Scientist: The target is a transposase IS200-like domain-containing protein, or possibly one domain of it: MGVTLRTNANIAFQCAYHVVWCPKYRRKVIGGRMERRLKEIIVEVIEEKGAWLIEMETMPDHVHLLVEVDPQYGVHKLVKAIKGRSSRLLREEFPWLRSRLPSLWTNSYFVATVGGAPLSVIKRYVETQKDR

The starting antibody Fv, numbered sequentially along each chain, is: VH: DVQLQESGPSLVKPSQTLSLTCSVTGDSNIRAFRSWIRKFPGNRLEYMGFVNYSGSTSYNPSLKSRISITRDTSKNQYYLDLNSVTTEDTATYYCANLNKGYWGQGTLVTVSA VL: DIVLTQSPATLSVTPGNSVSLSCRASQSISSGLHWYQQKSHESPRLLIKYASISMSGIPSRFSGSGSGTDFTLSINSVETEDFGMYFCQQTYTYLITFGGGTKLEIK

This is the structural model for those sequences.
């Protein structure tokens, strides 16, 4: 997938990112009604923060987004907003998450610019989250 | 509770500039993308473009240099200017926040001599 | 440009029966497809975003599926209020495009 170069009055940029993060211990908790709700929350936060969601894939043990973000806002703030809101809301709506996990997500996430990371690097990141 | 309302002339002569205003109420989201879409006779929808939170725009290439979308955040309004119109620009014009699925009621603009 | 081809152009159905509306993209758009309903003299109403995420307040008889190039809007047990136009829209690129629509009409 290519990204569209765009400009505003002061800068020209291309700011699409691969973003990946996992449930705590890479537990397979993403599915069913929880997965549907997670997708709703992700979309809501992205729209609220003015980002552009290009691709979204949820797997039982990780989330992968391809997202374009205004560099002045930054992908870090976007990811923190998504993980924070989703952790709060999902643990409230699905109490079994609180009994299974001390927190919904690991403390980290993977990020790379488009074209900057092969799938093997992303897969290795996910594999290393099992202990965390 | 969010409302978008188009306003402007319903009749424009060929070669003139079509100018429309979208007034937004109930939406304080400073990062919302502000879009214009038009629907031609025969039900074809055409995305015209957006202006984002920073004033940056993206336009449908078919409209090239004829289109300008701007915003006034203090009035919570944004604007469409379409230059050098022809009868083929006759359409119902909508302002929208496509991310949230909020659309105005639409305003029919007829381009006729 | 990403072309969205909707089929059929018209669907005639008796209320109570179920239907499926198709939208095919000229290239993969992952899950970046939205479905709208537009009744006469009304603004488009967003039903489904990102292929399968139902909007709040949309009846459960509406559901979306698909990814890549092939997408389906399903309406189980069509009601009389469901007749009208249905459009798909891709959001995969900044040049947003719409399908030509499917008219759902009473048989």
């Amino acid at each position: 997938m290519g990204v569209t170069l765009r400009t505003n009055a002061n800068i020209a940029f291309q700011c699409a990112y691969h973003v990946v993060w996992c449930p705590k211990y890479r537990r397979k908790v993403i599915g069913g009604r929880m997965e549907r709700r997670l997708k709703e929350i992700i979309v809501e936060v992205i729209e609220e923060k003015g980002a552009w969601l290009i691709e979204m894939e949820t797997m039982p043990d990780h989330v992968h987004l391809l997202v374009e973000v205004d560099p002045q806002y930054g992908v870090h703030k976007l990811v923190k907003a998504i993980k924070g809101r989703s952790s709060r809301l999902l643990r409230e709506e699905f109490p079994w998450l609180r009994s299974r996990l001390p927190s919904l997500w690991t403390n980290s996430y993977f990020v790379a610019t488009v074209g900057g990371a092969p799938l093997s690097v992303i897969k290795r990141y996910v594999e290393t989250q099992k202990d965390r | 509770d969010v409302q978008l309302q188009e306003s402007g002339p319903s009749l424009v002569k060929p070669s003139q500039t079509l100018s429309l205003t979208c007034s937004v109420t109930g939406d304080s989201n400073i990062r919302a993308f502000r879009s214009w879409i038009r629907k031609f006779p025969g039900n074809r929808l055409e995305y015209m473009g957006f202006v984002n939170y920073s004033g940056s725009t993206s336009y449908n290439p078919s409209l090239k240099s004829r289109i300008s979308i701007t915003r006034d955040t203090s009035k919570n309004q944004y604007y469409l200017d379409l230059n050098s119109v022809t009868t083929e620009d006759t359409a119902t014009y909508y302002c929208a926040n496509l991310n949230k699925g909020y659309w105005g009621q639409g305003t029919l603009v007829t381009v006729s001599a | 440009d990403i072309v969205l081809t909707q089929s059929p152009a018209t669907l005639s159905v008796t209320p109570g029966n179920s239907v499926s509306l198709s939208c095919r993209a000229s290239q993969s758009i992952s899950s970046g497809l939205h479905w709208y309903q537009q009744k006469s003299h009304e603004s488009p109403r967003l039903l489904i975003k990102y292929a399968s995420i139902s909007m709040s307040g949309i009846p459960s008889r509406f559901s979306g599926s698909g990814s890549g190039t092939d997408f389906t809007l399903s309406i189980n047990s069509v009601e009389t209020e469901d007749f009208g136009m249905y459009f798909c829209q891709q959001t995969y690129t900044y040049l947003i495009t719409f399908g030509g629509g499917t008219k759902l009409e009473i048989k």

Where does it sit?

Colleague: Across the target's helix around V43 and E47 and its strand from W52 to M56, reaching E68, D70 and Y73. VH F33, VH F50, VL Y94 and VL I96 gather around target W52, while VL K49 forms a salt bridge with target E47. All structures and binding effects here are computed, not measured.

Scientist: What does VH N29->D + VL S30->R do?

Colleague: Predicted affinity falls sharply, with no reliable pose. In CDR-H1, N29 grazes target E47 and E48, so aspartate might be repelled. In CDR-L1, arginine replaces a small serine resting against target E55. Either edit could be responsible.

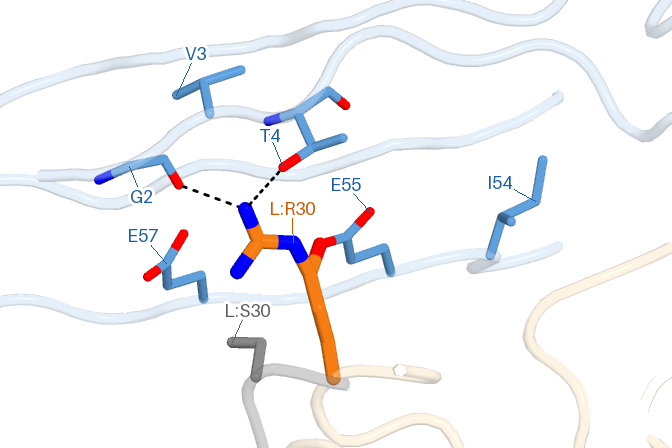
VL S30->R near target I54, E55 and E57, with the old side chain gray, the new one orange and the target blue. Here and below, any dashes link polar atoms that lie close in one sampled model; some don't hold up in repeat predictions, and the text doesn't count them.

Scientist: And VH R31->N + VH N99->F?

Colleague: Predicted binding is essentially unchanged, so the starting design stays. Position 31 gives up packing against target K49 and Y73, while CDR-H3 position 99 trades target E47 for W52. The pose shifts and VL Y50 gains a hydrogen bond to the target's L53 backbone. Gains and losses may cancel.

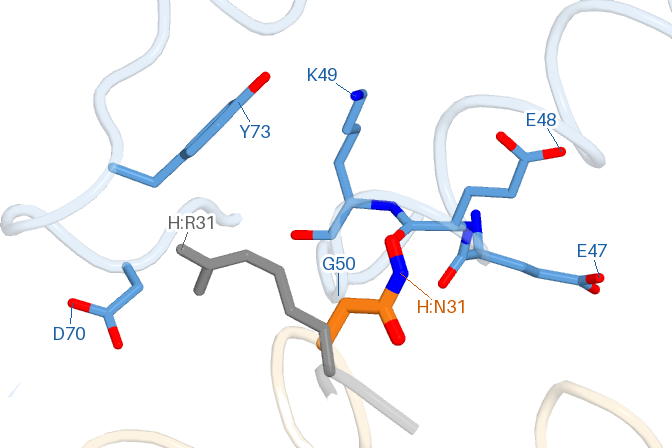
VH R31->N near target K49 and Y73.

Scientist: How about VH S56->T + VL Y50->L?

Colleague: Predicted binding is greatly reduced, and the placement becomes uncertain. S56 in CDR-H2 has no stable contact, whereas Y50 in CDR-L2 lies against target V43 and L53. That makes losing the ring the likelier cause, though the pair cannot prove it.

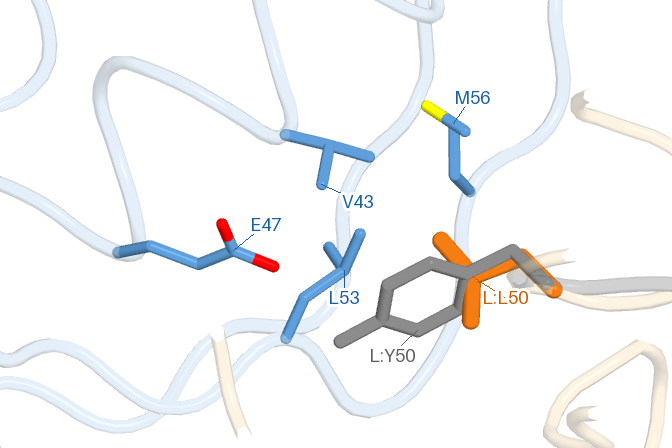
VL Y50->L, overlaid on the earlier pose, near target V43 and L53.

Scientist: What about VL I53->M alone?

Colleague: Predicted affinity rises, making this the current lead. The CDR-L2 isoleucine packs against target K39; methionine keeps that and adds V43. Its longer, flexible side chain probably fits the helix surface better. VL Y94 also gains a hydrogen bond to target Q14.

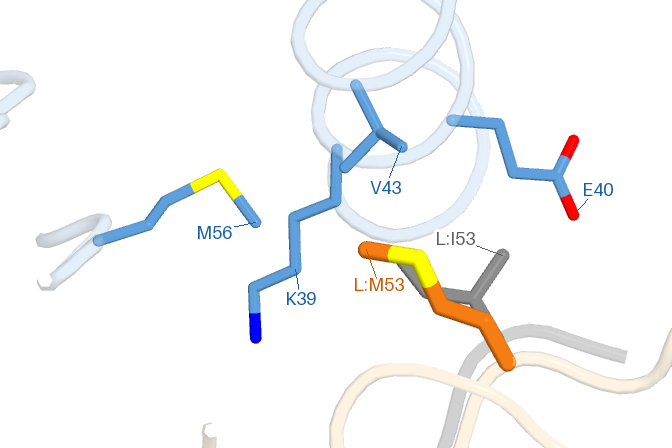
VL I53->M near target K39, E40 and V43.

Scientist: VL Y50->R + VL Y94->L?

Colleague: Predicted affinity is far lower, and no dependable pose emerges. Arginine brings charge to the nonpolar patch of target V43 and L53. In CDR-L3, Y94 packs against target I11, Q14 and W52 and hydrogen-bonds to Q14 and E68, bonds a leucine side chain cannot make. Both losses could matter.

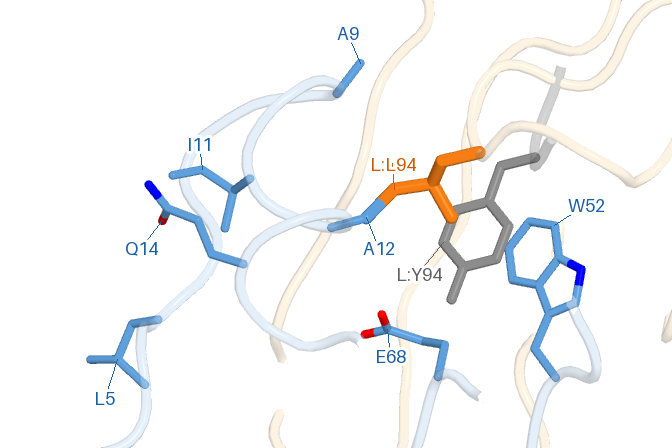
VL Y94->L near target Q14, W52 and E68.

Scientist: What happens with VL L95->F?

Colleague: Predicted affinity holds about level, and the edit is not kept. Neither side chain at this CDR-L3 position touches the target consistently, so the ring apparently adds nothing.

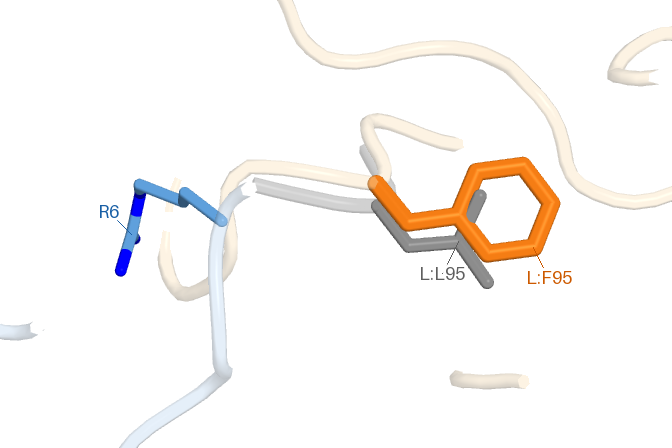
VL L95->F near target R6.

Scientist: And VH Y53->P + VL Y92->E?

Colleague: Predicted binding is much reduced, leaving the pose unresolved. In the current lead, VH Y53 in CDR-H2 hydrogen-bonds to target D70, and VL Y92 in CDR-L3 packs against target I54 and hydrogen-bonds to E55. Proline cannot donate such a bond and may distort its loop, while glutamate could repel E55.

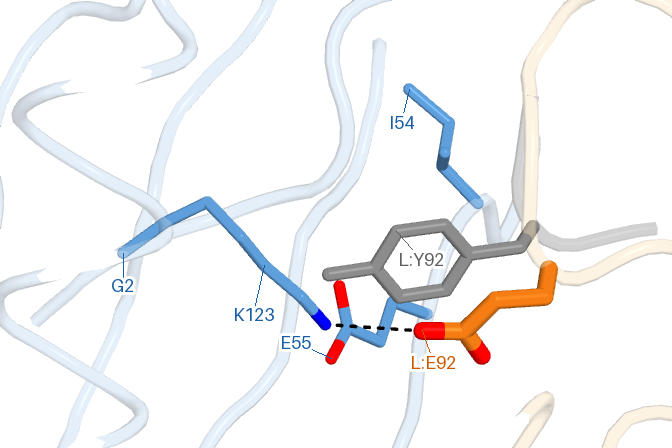
VL Y92->E near target I54 and E55.

Scientist: How does VH S58->Y + VL Y50->S fare?

Colleague: Predicted affinity falls steeply. CDR-H2 position 58 exchanges target I11 for N10, while serine at VL 50 loses target L53 and only brushes V43. VL M53 slips from target K39 to E40. A new hydrogen bond from VH S54 to target D70 apparently cannot compensate.

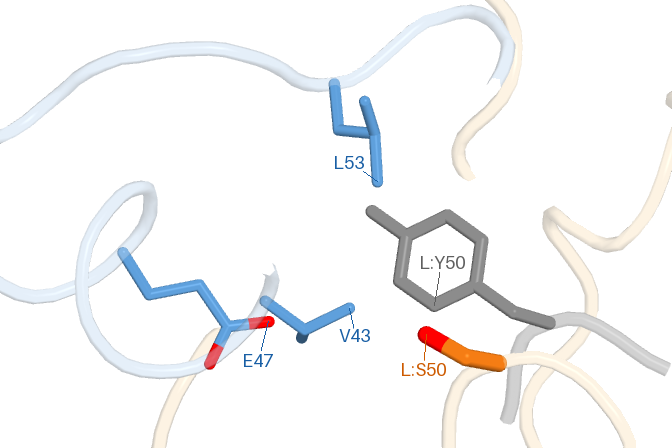
VL Y50->S near target V43 and L53.

Scientist: What of VH R31->N + VL Y94->L?

Colleague: Predicted affinity is much lower. VH N31 loses target Y73 but keeps K49 and hydrogen-bonds to the E48 backbone. VL L94 packs against target R6 and W52, without the bonds to Q14 and E68. Since VH R31->N appears earlier in a neutral pair, I suspect the missing tyrosine.

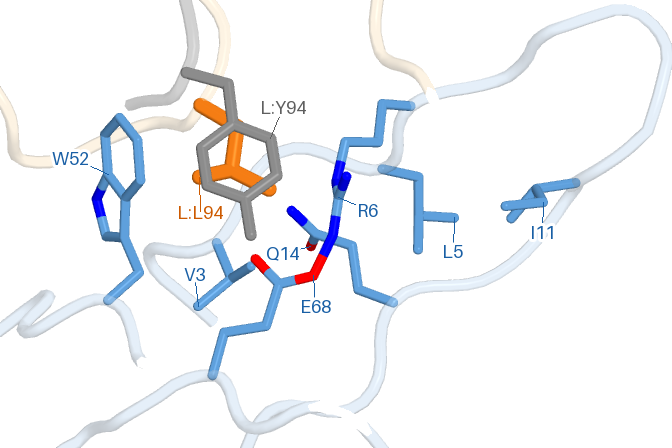
VL Y94->L near target R6, Q14, W52 and E68.

Scientist: VH F33->I + VH Y53->D?

Colleague: Predicted binding is heavily reduced, with no trustworthy placement. F33 in CDR-H1 covers target G50 and W52, and isoleucine lacks its flat face. Aspartate at 53 would put a negative charge near target D70, replacing a hydrogen bond with possible repulsion.

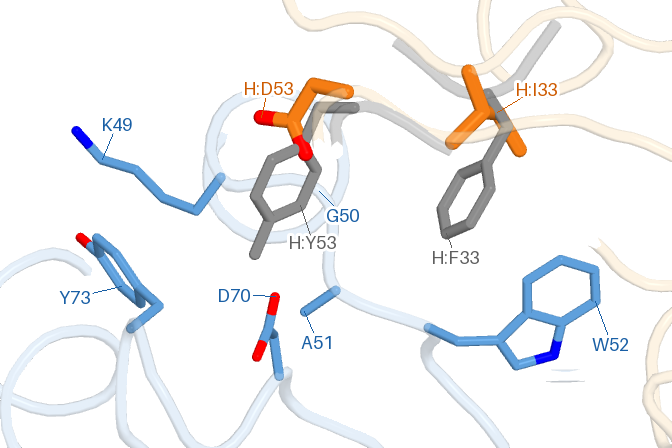
VH F33->I + VH Y53->D, overlaid on the earlier pose, near target G50, W52 and D70.

Scientist: And VH S56->G + VL G32->N?

Colleague: Predicted binding is improved, and both edits join the current lead. CDR-L1 position 32 goes from no lasting contact to hydrogen bonds with the backbone of target L53 and I54; an amide suits a strand's exposed edge. VH 56 gives up target A12 and just grazes F13, while VH F50 gains target I11. The new bonds are a plausible explanation, though the edits are not separated.

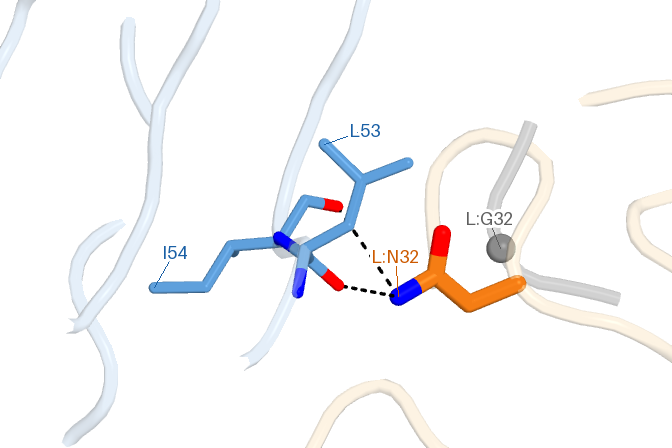
VL G32->N beside target L53 and I54.

Scientist: How about VH F33->L + VL Y92->V?

Colleague: There is a large fall in predicted affinity. VH L33 keeps target W52 but loses G50. VL V92 hardly reaches the strand, and the hydrogen bonds to target E55 and R6 disappear. The pose shifts, separating VH Y53 from target D70. These smaller side chains seem unable to replace the rings.

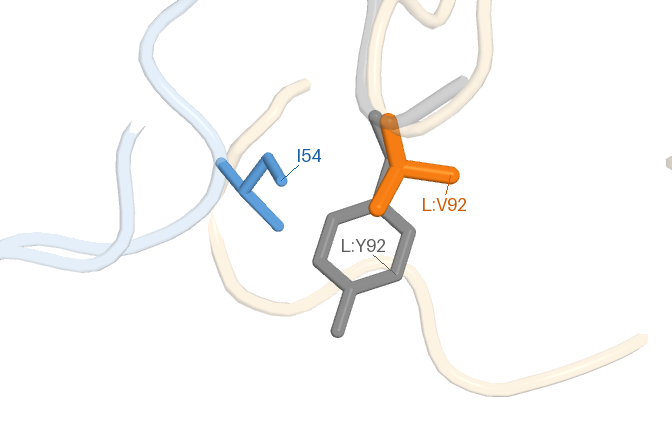
VL Y92->V near target I54, with the earlier binder overlaid on the new pose.

Scientist: What does VH S28->P + VL T91->S do?

Colleague: Predicted affinity is higher, so this becomes the current lead. CDR-H1 position 28 makes no regular contact either way, and CDR-L3 position 91 keeps its backbone hydrogen bond to target W52. The pose shifts: VH K100 gains a salt bridge with target E47, and VL Y94 gains target F13, while contacts with target I11 and R6 are lost. The benefit may be indirect, through loop shape.

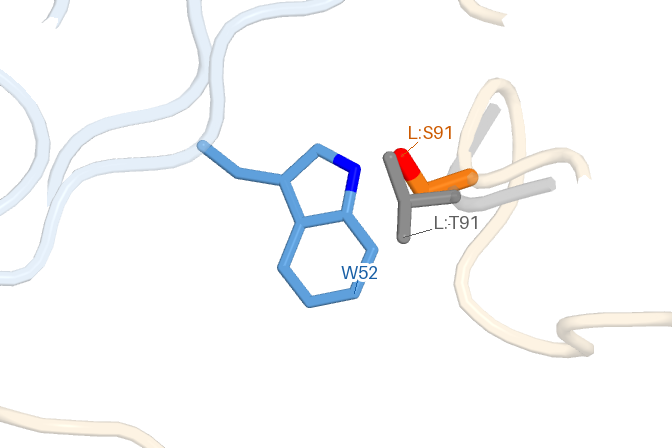
VL T91->S beside target W52.

Scientist: And VH N29->P + VL S30->N?

Colleague: Predicted affinity falls a long way. VL 30 still rests against target E55, but proline removes VH N29's hydrogen bond to the target's E47 backbone. As the pose shifts, VH N99 and K100 also lose E47. That weakened hold on the helix may explain the drop.

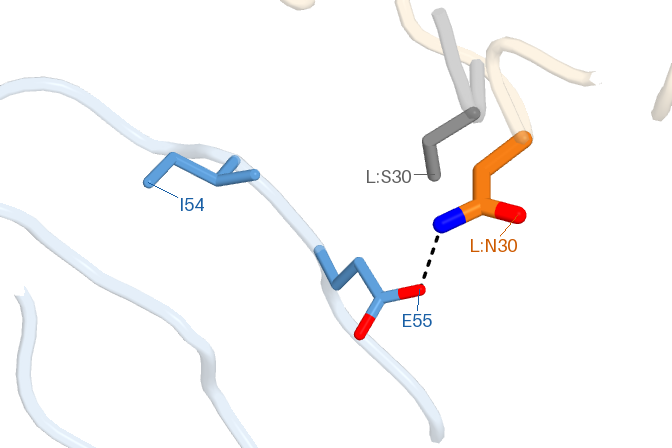
VL S30->N near target I54 and E55.

Scientist: VH G55->A + VL S91->E?

Colleague: Predicted binding is greatly reduced. CDR-H2 position 55 merely changes a glancing contact from target T7 to N10. VL E91 keeps the backbone bond to target W52 and adds packing against it. The contacts don't explain the loss; burying a charge or straining the glycine's loop might.

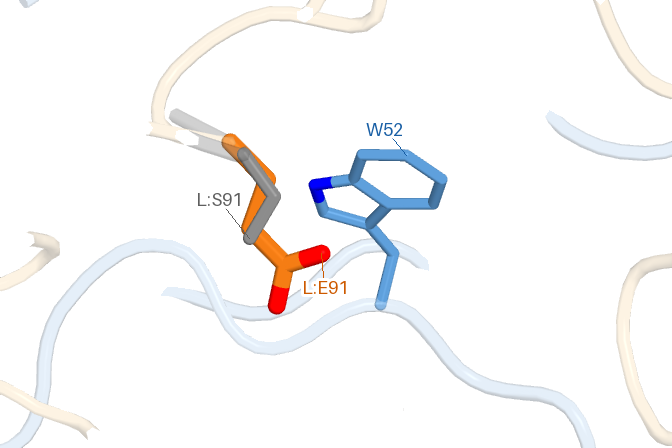
VL S91->E beside target W52.

Scientist: What about VL N32->H + VL Y50->F?

Colleague: Predicted affinity is lower. Histidine keeps the bonds to the target's L53 and I54 backbone, and phenylalanine still covers V43 and L53. However, the pose shifts. VL gains hydrogen bonds to target E55, R6 and Q14, while VH N29 and K100 lose target E47 and VH F50 loses W52. The VH losses seem to outweigh the gains.

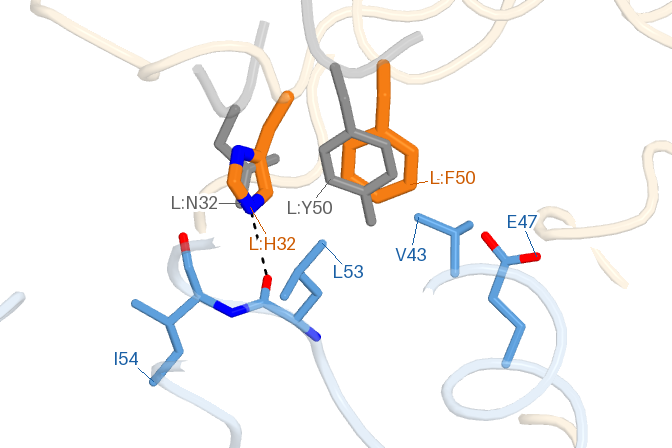
VL N32->H + VL Y50->F near target V43, L53 and I54.

Scientist: Which design is best overall?

Colleague: The one carrying VH S28->P + VH S56->G + VL G32->N + VL I53->M + VL T91->S. Its predicted binding is greatly improved over the start, with a confidently modelled interface: VH: DVQLQESGPSLVKPSQTLSLTCSVTGDPNIRAFRSWIRKFPGNRLEYMGFVNYSGGTSYNPSLKSRISITRDTSKNQYYLDLNSVTTEDTATYYCANLNKGYWGQGTLVTVSA VL: DIVLTQSPATLSVTPGNSVSLSCRASQSISSNLHWYQQKSHESPRLLIKYASMSMSGIPSRFSGSGSGTDFTLSINSVETEDFGMYFCQQSYTYLITFGGGTKLEIK

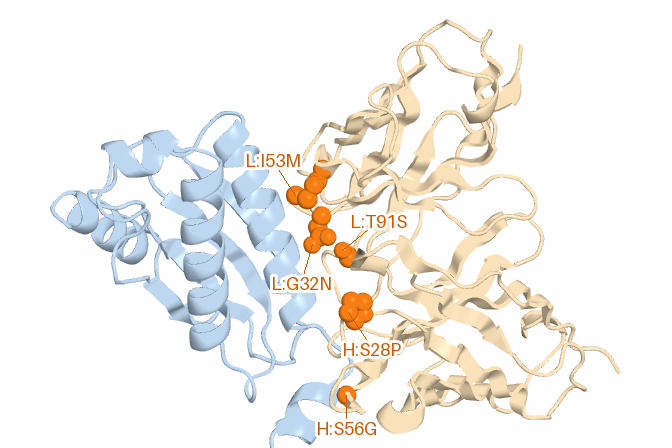
The final complex, with the target pale blue, the binder pale orange and side chains that differ from the start as orange spheres.

Scientist: So what does this target want from a binder?

Colleague: The predictions favor aromatic cover for target W52 from VH F33, VH F50 and VL Y94, with a small serine at VL 91. Along the target strand, they favor VL N32 bonding to the backbone and tyrosines at VL 92 and 94 bonding to E55 and E68. On the target helix, they favor VL Y50 over V43, a flexible methionine at VL 53, and lysines at VL 49 and VH 100 paired with E47, supported by VH N29.

They disfavor replacing the interface rings with smaller or charged side chains, placing acids near the target's acids or W52, and loosening the hold on E47. Those warnings come from paired edits, so blame on any single position remains an inference.